User: The target is a prolyl 4-hydroxylase alpha subunit domain-containing protein from Enterobacterales.

Target sequence: MPMEIGKSMFTPFNEAVFERIEVRHSPFRHLFSENILNHEFLLRLQAVIAAISDEHFGKHASGYRFAHYPDEDFIRFVYSQPFLQVIGRLFGRPVRPSKQFFLPQVYIFPENYRGLPPHTDASDKRDLAMIFYIAQGWDERCGGELRVLNSDKSPYQVFSPVYNSMSCMELFEKSWHEVLPVKSSWIRKTLIIDFDYL

Starting minibinder: MVKFTEEEKKKIREFVKKELGKTDKNVKIKGESSKNGLYLAATFNPDDEDDEDSEIIQAFGRLTRDEDGKVKEIEIIAAN

Predicted starting complex, target first:
């Protein structure tokens, strides 16, 4: 399916990669994909983030910082009906932009961040979290991986936060996952878009 | 970065109320972006003093100024 949505000229996704995405159903609905954003958008993304003034960054009690991603064209694209329909087909239910977590957000972990212990995000009033990994220079020494867990919290699979990769998870009472400790001066950085099922 | 004036905020609130068909609700500006003219607004019930209990429809949009710095256009980019 073409990724041409709204204005015909704005295409943040690598269309060929996005068309081949498949959702895993065990231990819960999730997906992971690499090389998901096109190169031109990656350059734009980094420039937009670098221009966010410090006053727009909040600080979470868990120690990381966050801000809205203020890119009008990207917001129009990911909240367009054609894009929402694509996401809805992937997860089998129609979606809308999240009410609780409206607009894309950037999250930035400090150096040597301890990670996020096992959690589900079930209390967050969002049904899907789409997470883009946008920090360059990851290797196995960095840590900071997403670990998906079985319902009994045993390990299912680890997903490496390689630059220009993406995960998307359905969130509910048993969507157990964690972020492993960052073991270096590498700065874990993500862009997150949230959706609600209709 | 220059913040919206109180007059501009009033125009945003009036525009959002009208465009969302919520003329009986109040509108709050929740945020302004350093990208010139971007706003985040939410609607809520005027009788609720606790915003968490208010009905919320959010709108992300843009206010464009003319060469003289006067409001030229207000737009809603996305709402939910």

Advisor: None of these binders has been made or tested, so all structures and outcomes are computed rather than measured.

User: Binder A78, on strand 4, rests against target Y79. How does A78L look for binding?

Advisor: Poor; predicted binding deteriorates, so the starting design remains the incumbent, the best so far. The mutant cannot be placed reliably on the target. Leucine may be too bulky here.

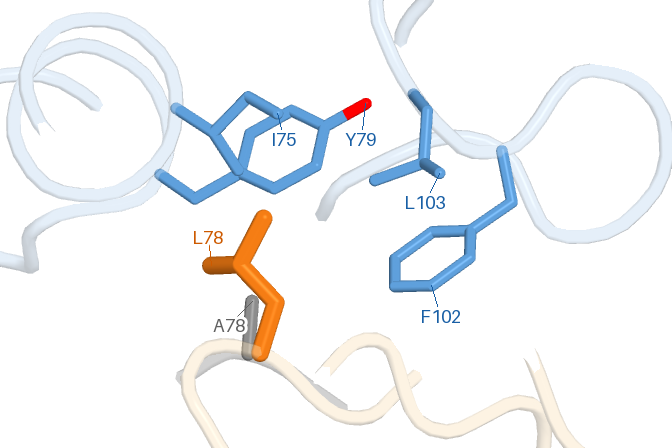
A78L overlaid on the earlier pose, with the old side chain gray, the new one orange, and target I75, Y79, F102 and L103 blue. Throughout, dashed lines are the polar contacts of just the one model drawn; only those that persist from model to model count as bonds in the text.

User: On strand 3, binder I56 grazes target K99, and F60 lies against target E72, I75, F102 and L103. On strand 4, I77 meets target E72 and R76. Any binding penalty from I56V, F60H and I77R?

Advisor: Yes, a large predicted penalty, with no dependable pose. Histidine may suit the greasy patch poorly, and arginine may repel target R76, but these effects cannot be separated.

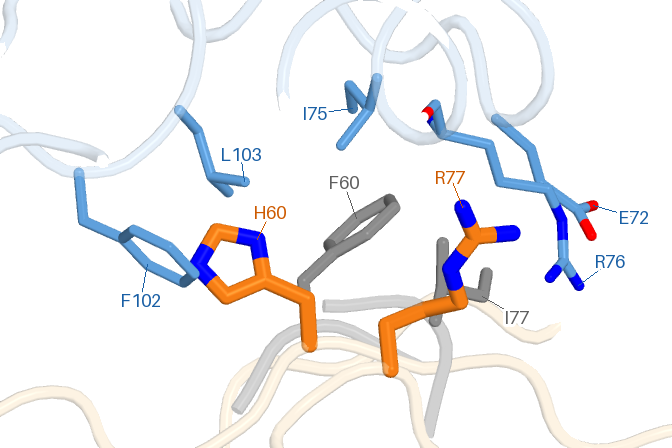
F60H and I77R overlaid on the earlier pose, with target E72, I75, R76, F102 and L103.

User: Binder A59, on strand 3, just brushes target F102. Might A59Y be expected to bind more poorly?

Advisor: Yes, poorer binding is expected. Its placement is uncertain; perhaps a large ring cannot fit where a methyl group sits.

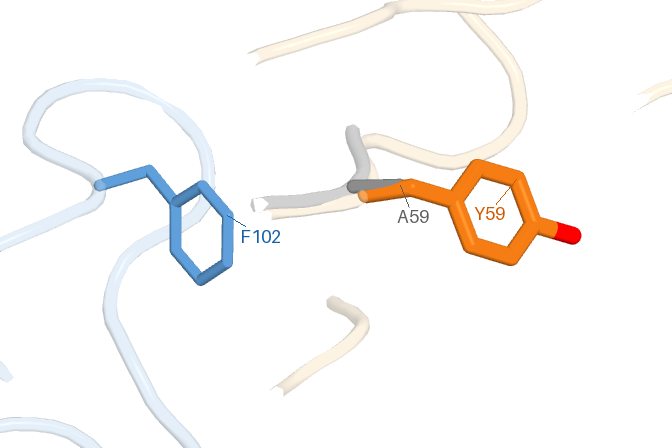
A59Y with target F102.

User: Back at binder I77, against target E72 and R76, is I77L an improvement or a regression?

Advisor: A predicted regression, without a trustworthy pose. The side chains are equal in size, so isoleucine's shape, or its preference for strands, probably matters.

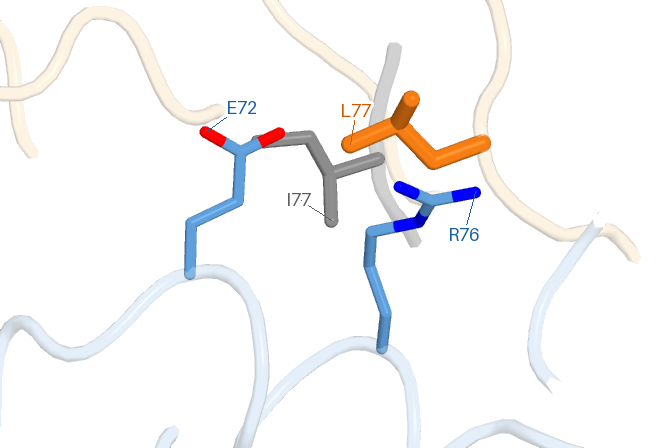
I77L with target E72 and R76.

User: On strand 3, binder Q58 touches target F102 and hydrogen-bonds to the target's K99 backbone, while binder R62 forms a salt bridge with target E72. On strand 4, E75 forms another with target R76. Do Q58N, R62Y and E75S together favor or disfavor binding?

Advisor: They strongly disfavor predicted binding, and no reliable pose emerges. Removing both charge pairs is a plausible cause, though shortening Q58 may contribute.

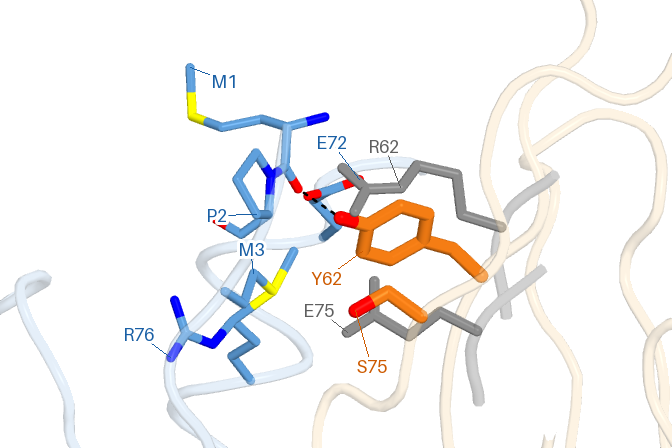
R62Y and E75S with target M1, P2, M3, E72 and R76.

User: Binder K25, in a loop, and K30, on strand 1, lack steady target contacts, while A79 on strand 4 skims target F102. How do K25F, K30L and A79S look?

Advisor: Promising: predicted binding improves, and this mutant becomes the incumbent. L30 settles against target H68, F25 makes no lasting contact, and S79 still skims target F102. Binder L38 now reaches target P70. Meanwhile, binder L40 leaves target L103, R62 packs less against target E72, and N80 loses its hydrogen bond to the target's S98 backbone. The new nonpolar contacts may explain the gain, but no edit can be credited alone.

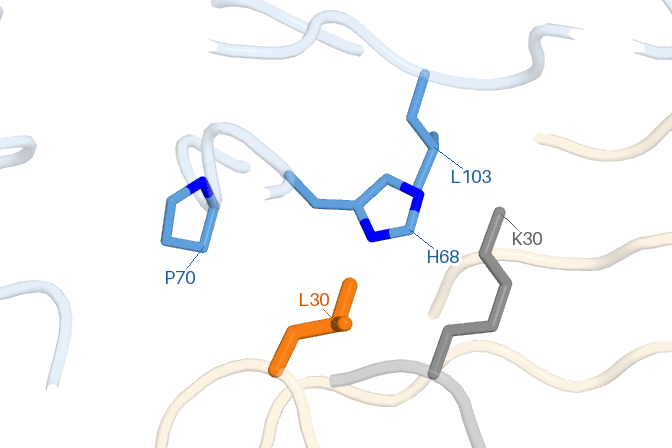
K30L with target H68, P70 and L103, the old binder overlaid on the new pose.

User: Binder R62 pairs with target E72 but also sits near the like-charged target R76. Any binding penalty from R62S?

Advisor: Yes, a large one is predicted. Serine hardly reaches target E72, suggesting that the salt bridge is worth much more than any relief from repulsion.

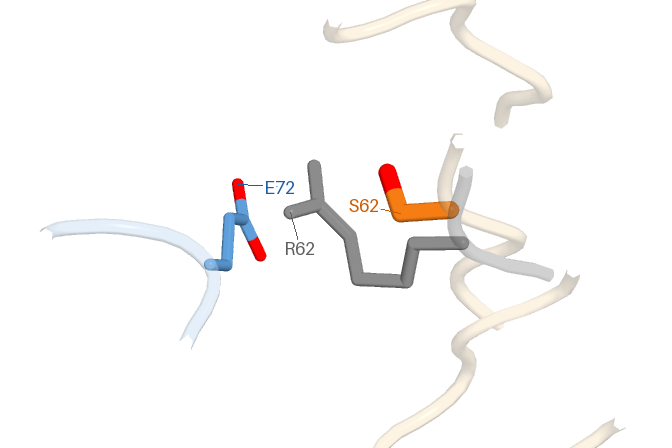
R62S with target E72.

User: Binder I29, on strand 1, lightly touches target H56. Might I29L bind more poorly?

Advisor: No; it is expected to bind better and becomes the incumbent. L29 nestles against target H56 and makes a backbone hydrogen bond to it, while binder E55 gains a salt bridge with target K99. Moving the side chain's branch point may let the strand approach more closely.

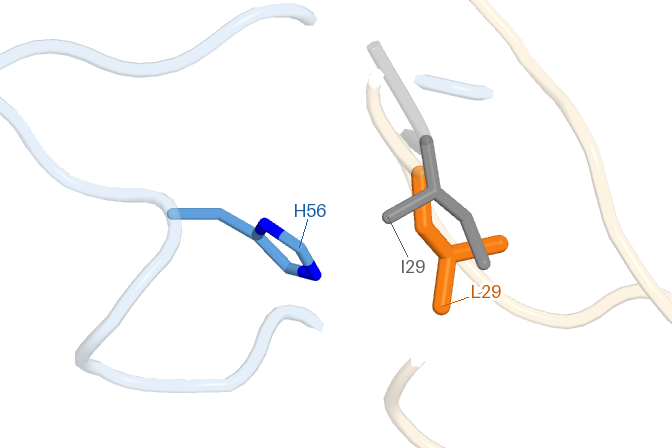
I29L with target H56.

User: Binder L40, on strand 2, leans on target F102. Is L40Y an improvement or a regression?

Advisor: A predicted improvement, and it is carried forward. Y40 itself holds no steady contact, but the pose shifts. Binder Y39 now lies against target P70 and E72, hydrogen-bonding to the latter. Binder L30, L38 and E55 lose their respective holds on target H68, P70 and K99. The benefit seems indirect, arising from the new seating.

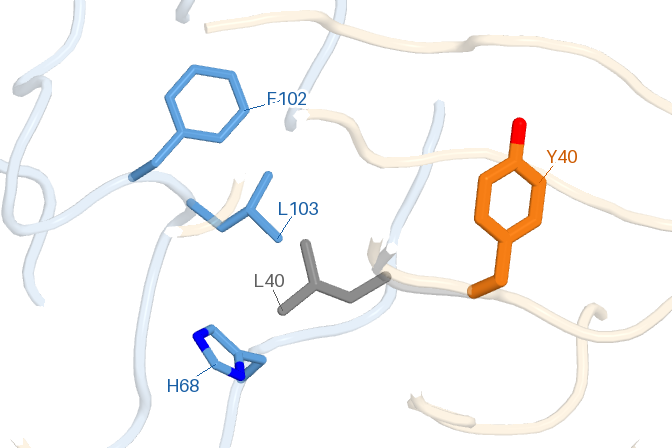
L40Y with target H68, F102 and L103.

User: Binder A78 now rests on target F102, while loop residue T23 and G37 on strand 2 have no stable contacts. Do T23D, G37K and A78L favor or disfavor binding?

Advisor: They disfavor it in the predictions, so the incumbent stays. L78 trades target F102 for I75 and Y79, and binder L30 regains target H68. Leucine at 78 is suspect, given its earlier result alone, though the other edits may contribute.

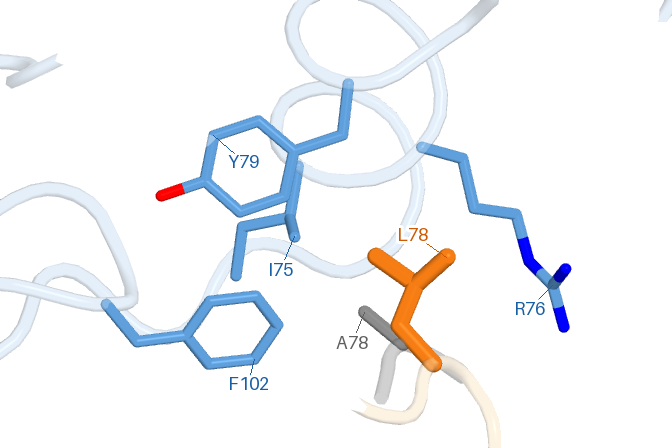
A78L with target I75, R76, Y79 and F102.

User: The binder's terminal N80 touches target K99 and F102, and hydrogen-bonds to target R96 and the K99 backbone. How does N80V look?

Advisor: Unremarkable, with predicted binding about unchanged, so it is not kept. Valine preserves the packing without the hydrogen bonds, and binder L30 regains target H68. Those bonds may be worth little, or the added contact may offset their loss.

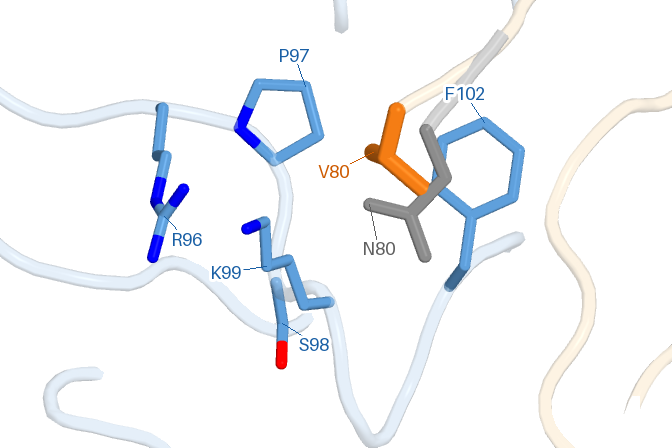
N80V with target R96, K99 and F102.

User: Binder E32, on strand 1, has no lasting target contact. Any binding penalty from E32G?

Advisor: None predicted, and no bonus either; the incumbent stands. G32 is equally unengaged, which may explain the tolerance. Binder L30 meets target H68 again, without evident benefit.

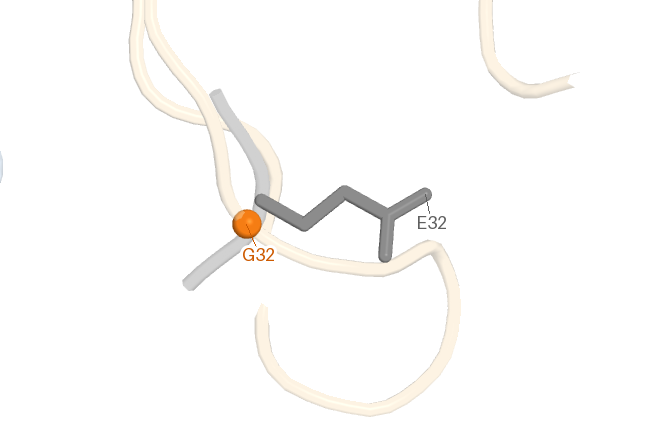
E32G, with no target residue near enough to draw.

User: Binder F4 is in a loop with no steady target partner. Might F4L bind more poorly?

Advisor: No; similar binding is expected, and F4 stays. Leucine finds no partner either, so the interface probably feels little change.

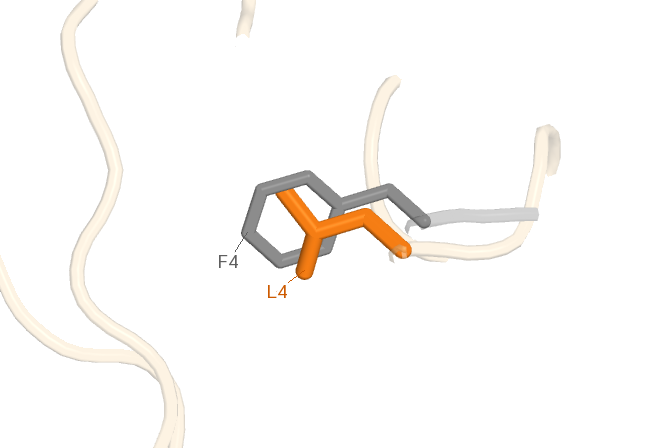
F4L, with no target residue within drawing range.

User: Binder loop residues T23 and E52 lack persistent contacts, and A78 touches target F102. Are T23D, E52P and A78L an improvement or a regression?

Advisor: A predicted regression. The edited loop residues stay unengaged, L78 contacts target I75, Y79 and F102, and binder L30 regains target H68. However, binder E75 loses its salt bridge with target R76 and approaches the like-charged target E72. Extra bulk may disturb the charge pairing, although this mutant does not isolate that effect.

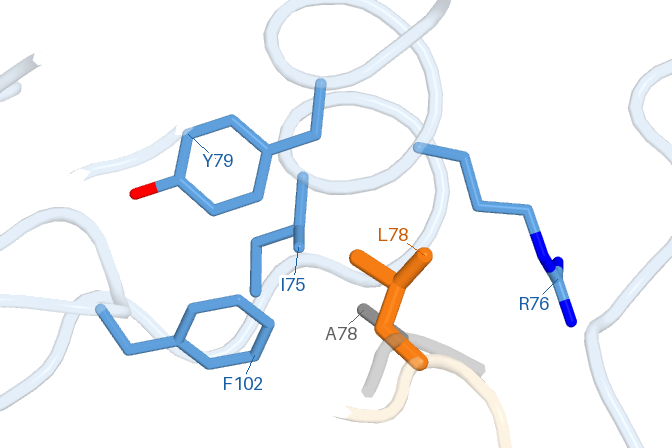
A78L with target I75, R76, Y79 and F102.

User: In the binder's loops, D53 grazes target F66 and Q100, while K22 has no steady contact. Nor does G37 on strand 2. Do K22L, G37K and D53E favor or disfavor binding?

Advisor: Neither, as modelled, so none is kept. L22 and E53 lack steady contacts, K37 brushes target E72, and binder R62 packs against that glutamate. These changes appear peripheral.

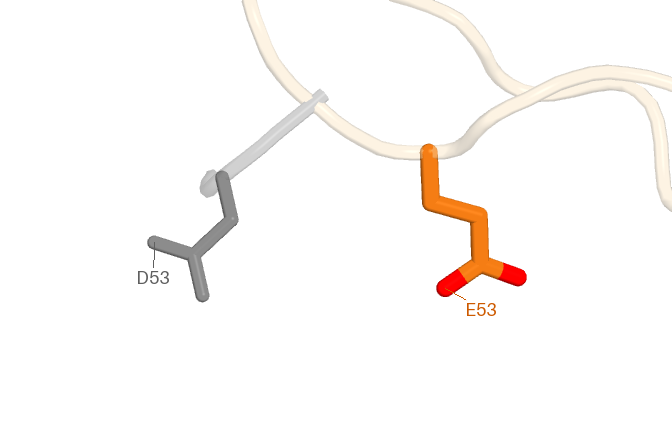
D53E, with the old binder overlaid on the new pose and no target residue close enough to draw.

User: Binder V71 sits in a loop without a stable target contact. How does V71I look?

Advisor: Unremarkable, with computed binding much the same and the incumbent retained. Isoleucine also finds no partner, so its extra carbon likely adds nothing.

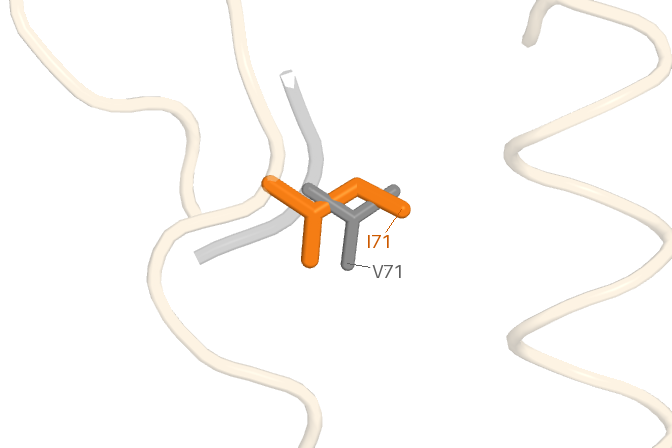
V71I, with no target residue near enough to show.

User: Binder L30 skims target H56, H68 and L103, and binder loop residue E55 skims target Q100. F60 presses against target E72, I75 and L103. Any binding penalty from L30V, E55W and F60V?

Advisor: Yes, a large predicted penalty, with no convincing pose. Losing the aromatic ring could leave the hydrophobic patch poorly covered, but the other edits may share the blame.

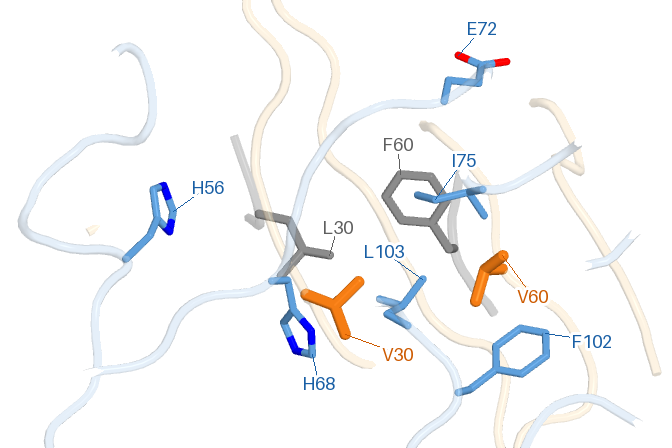
F60V and L30V with target H56, H68, E72, I75, F102 and L103.

User: With binder L30 only lightly touching target H56, H68 and L103, might L30R bind more poorly?

Advisor: Yes, far poorer binding is expected. R30 makes no steady contact and the pose shifts. Binder L29, Y39 and F60 lose their packing against target H56, P70 and E72 respectively, and binder E75 nears the like-charged target E72. A long, positive side chain seems ill-suited here, consistent with the original lysine also failing to engage.

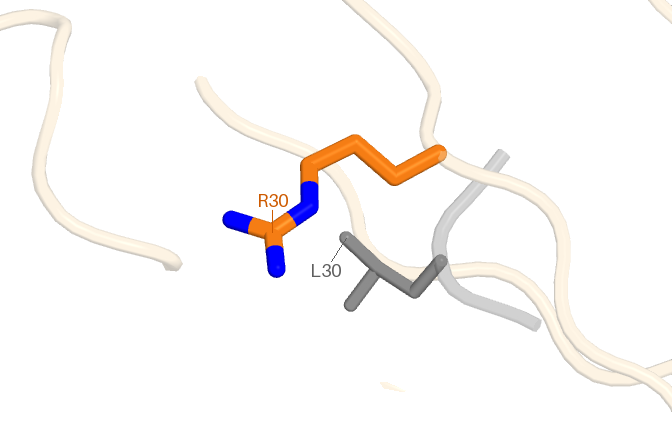
L30R, with the old binder overlaid on the new pose and no target residue within drawing range.

User: Which design is best overall?

Advisor: The incumbent carrying K25F, I29L, K30L, L40Y and A79S. It is predicted to bind far better than the start, with a confidently modelled interface.

Final sequence: MVKFTEEEKKKIREFVKKELGKTDFNVKLLGESSKNGLYYAATFNPDDEDDEDSEIIQAFGRLTRDEDGKVKEIEIIASN

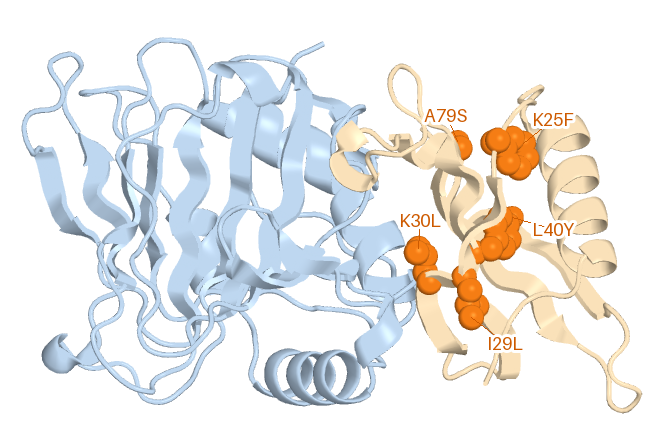
The final complex, with the target pale blue, the binder pale orange and the changed side chains as orange spheres.

User: What does this target want from a binder?

Advisor: The predictions favor nonpolar cover for target I75, F102 and L103, supplied by binder I57, aromatic F60 and small A78, with isoleucine preferred over leucine at nearby 77. Alongside, they favor complementary charges: binder R62 and K35 pair with target E72, and binder E75 with target R76. Of these, only R62 is probed alone.

They also favor leucine at binder 29 against target H56, leucine at 30, and tyrosine at 40, which appears to help seat binder Y39 on target P70 and E72. Binder 80 meets target K99 and F102 as either asparagine or valine.

They argue against bulk at binder 59 or 78, arginine at 30, and removing the charge at 62. Replacing F60 also looks risky, though that evidence comes only from combined edits.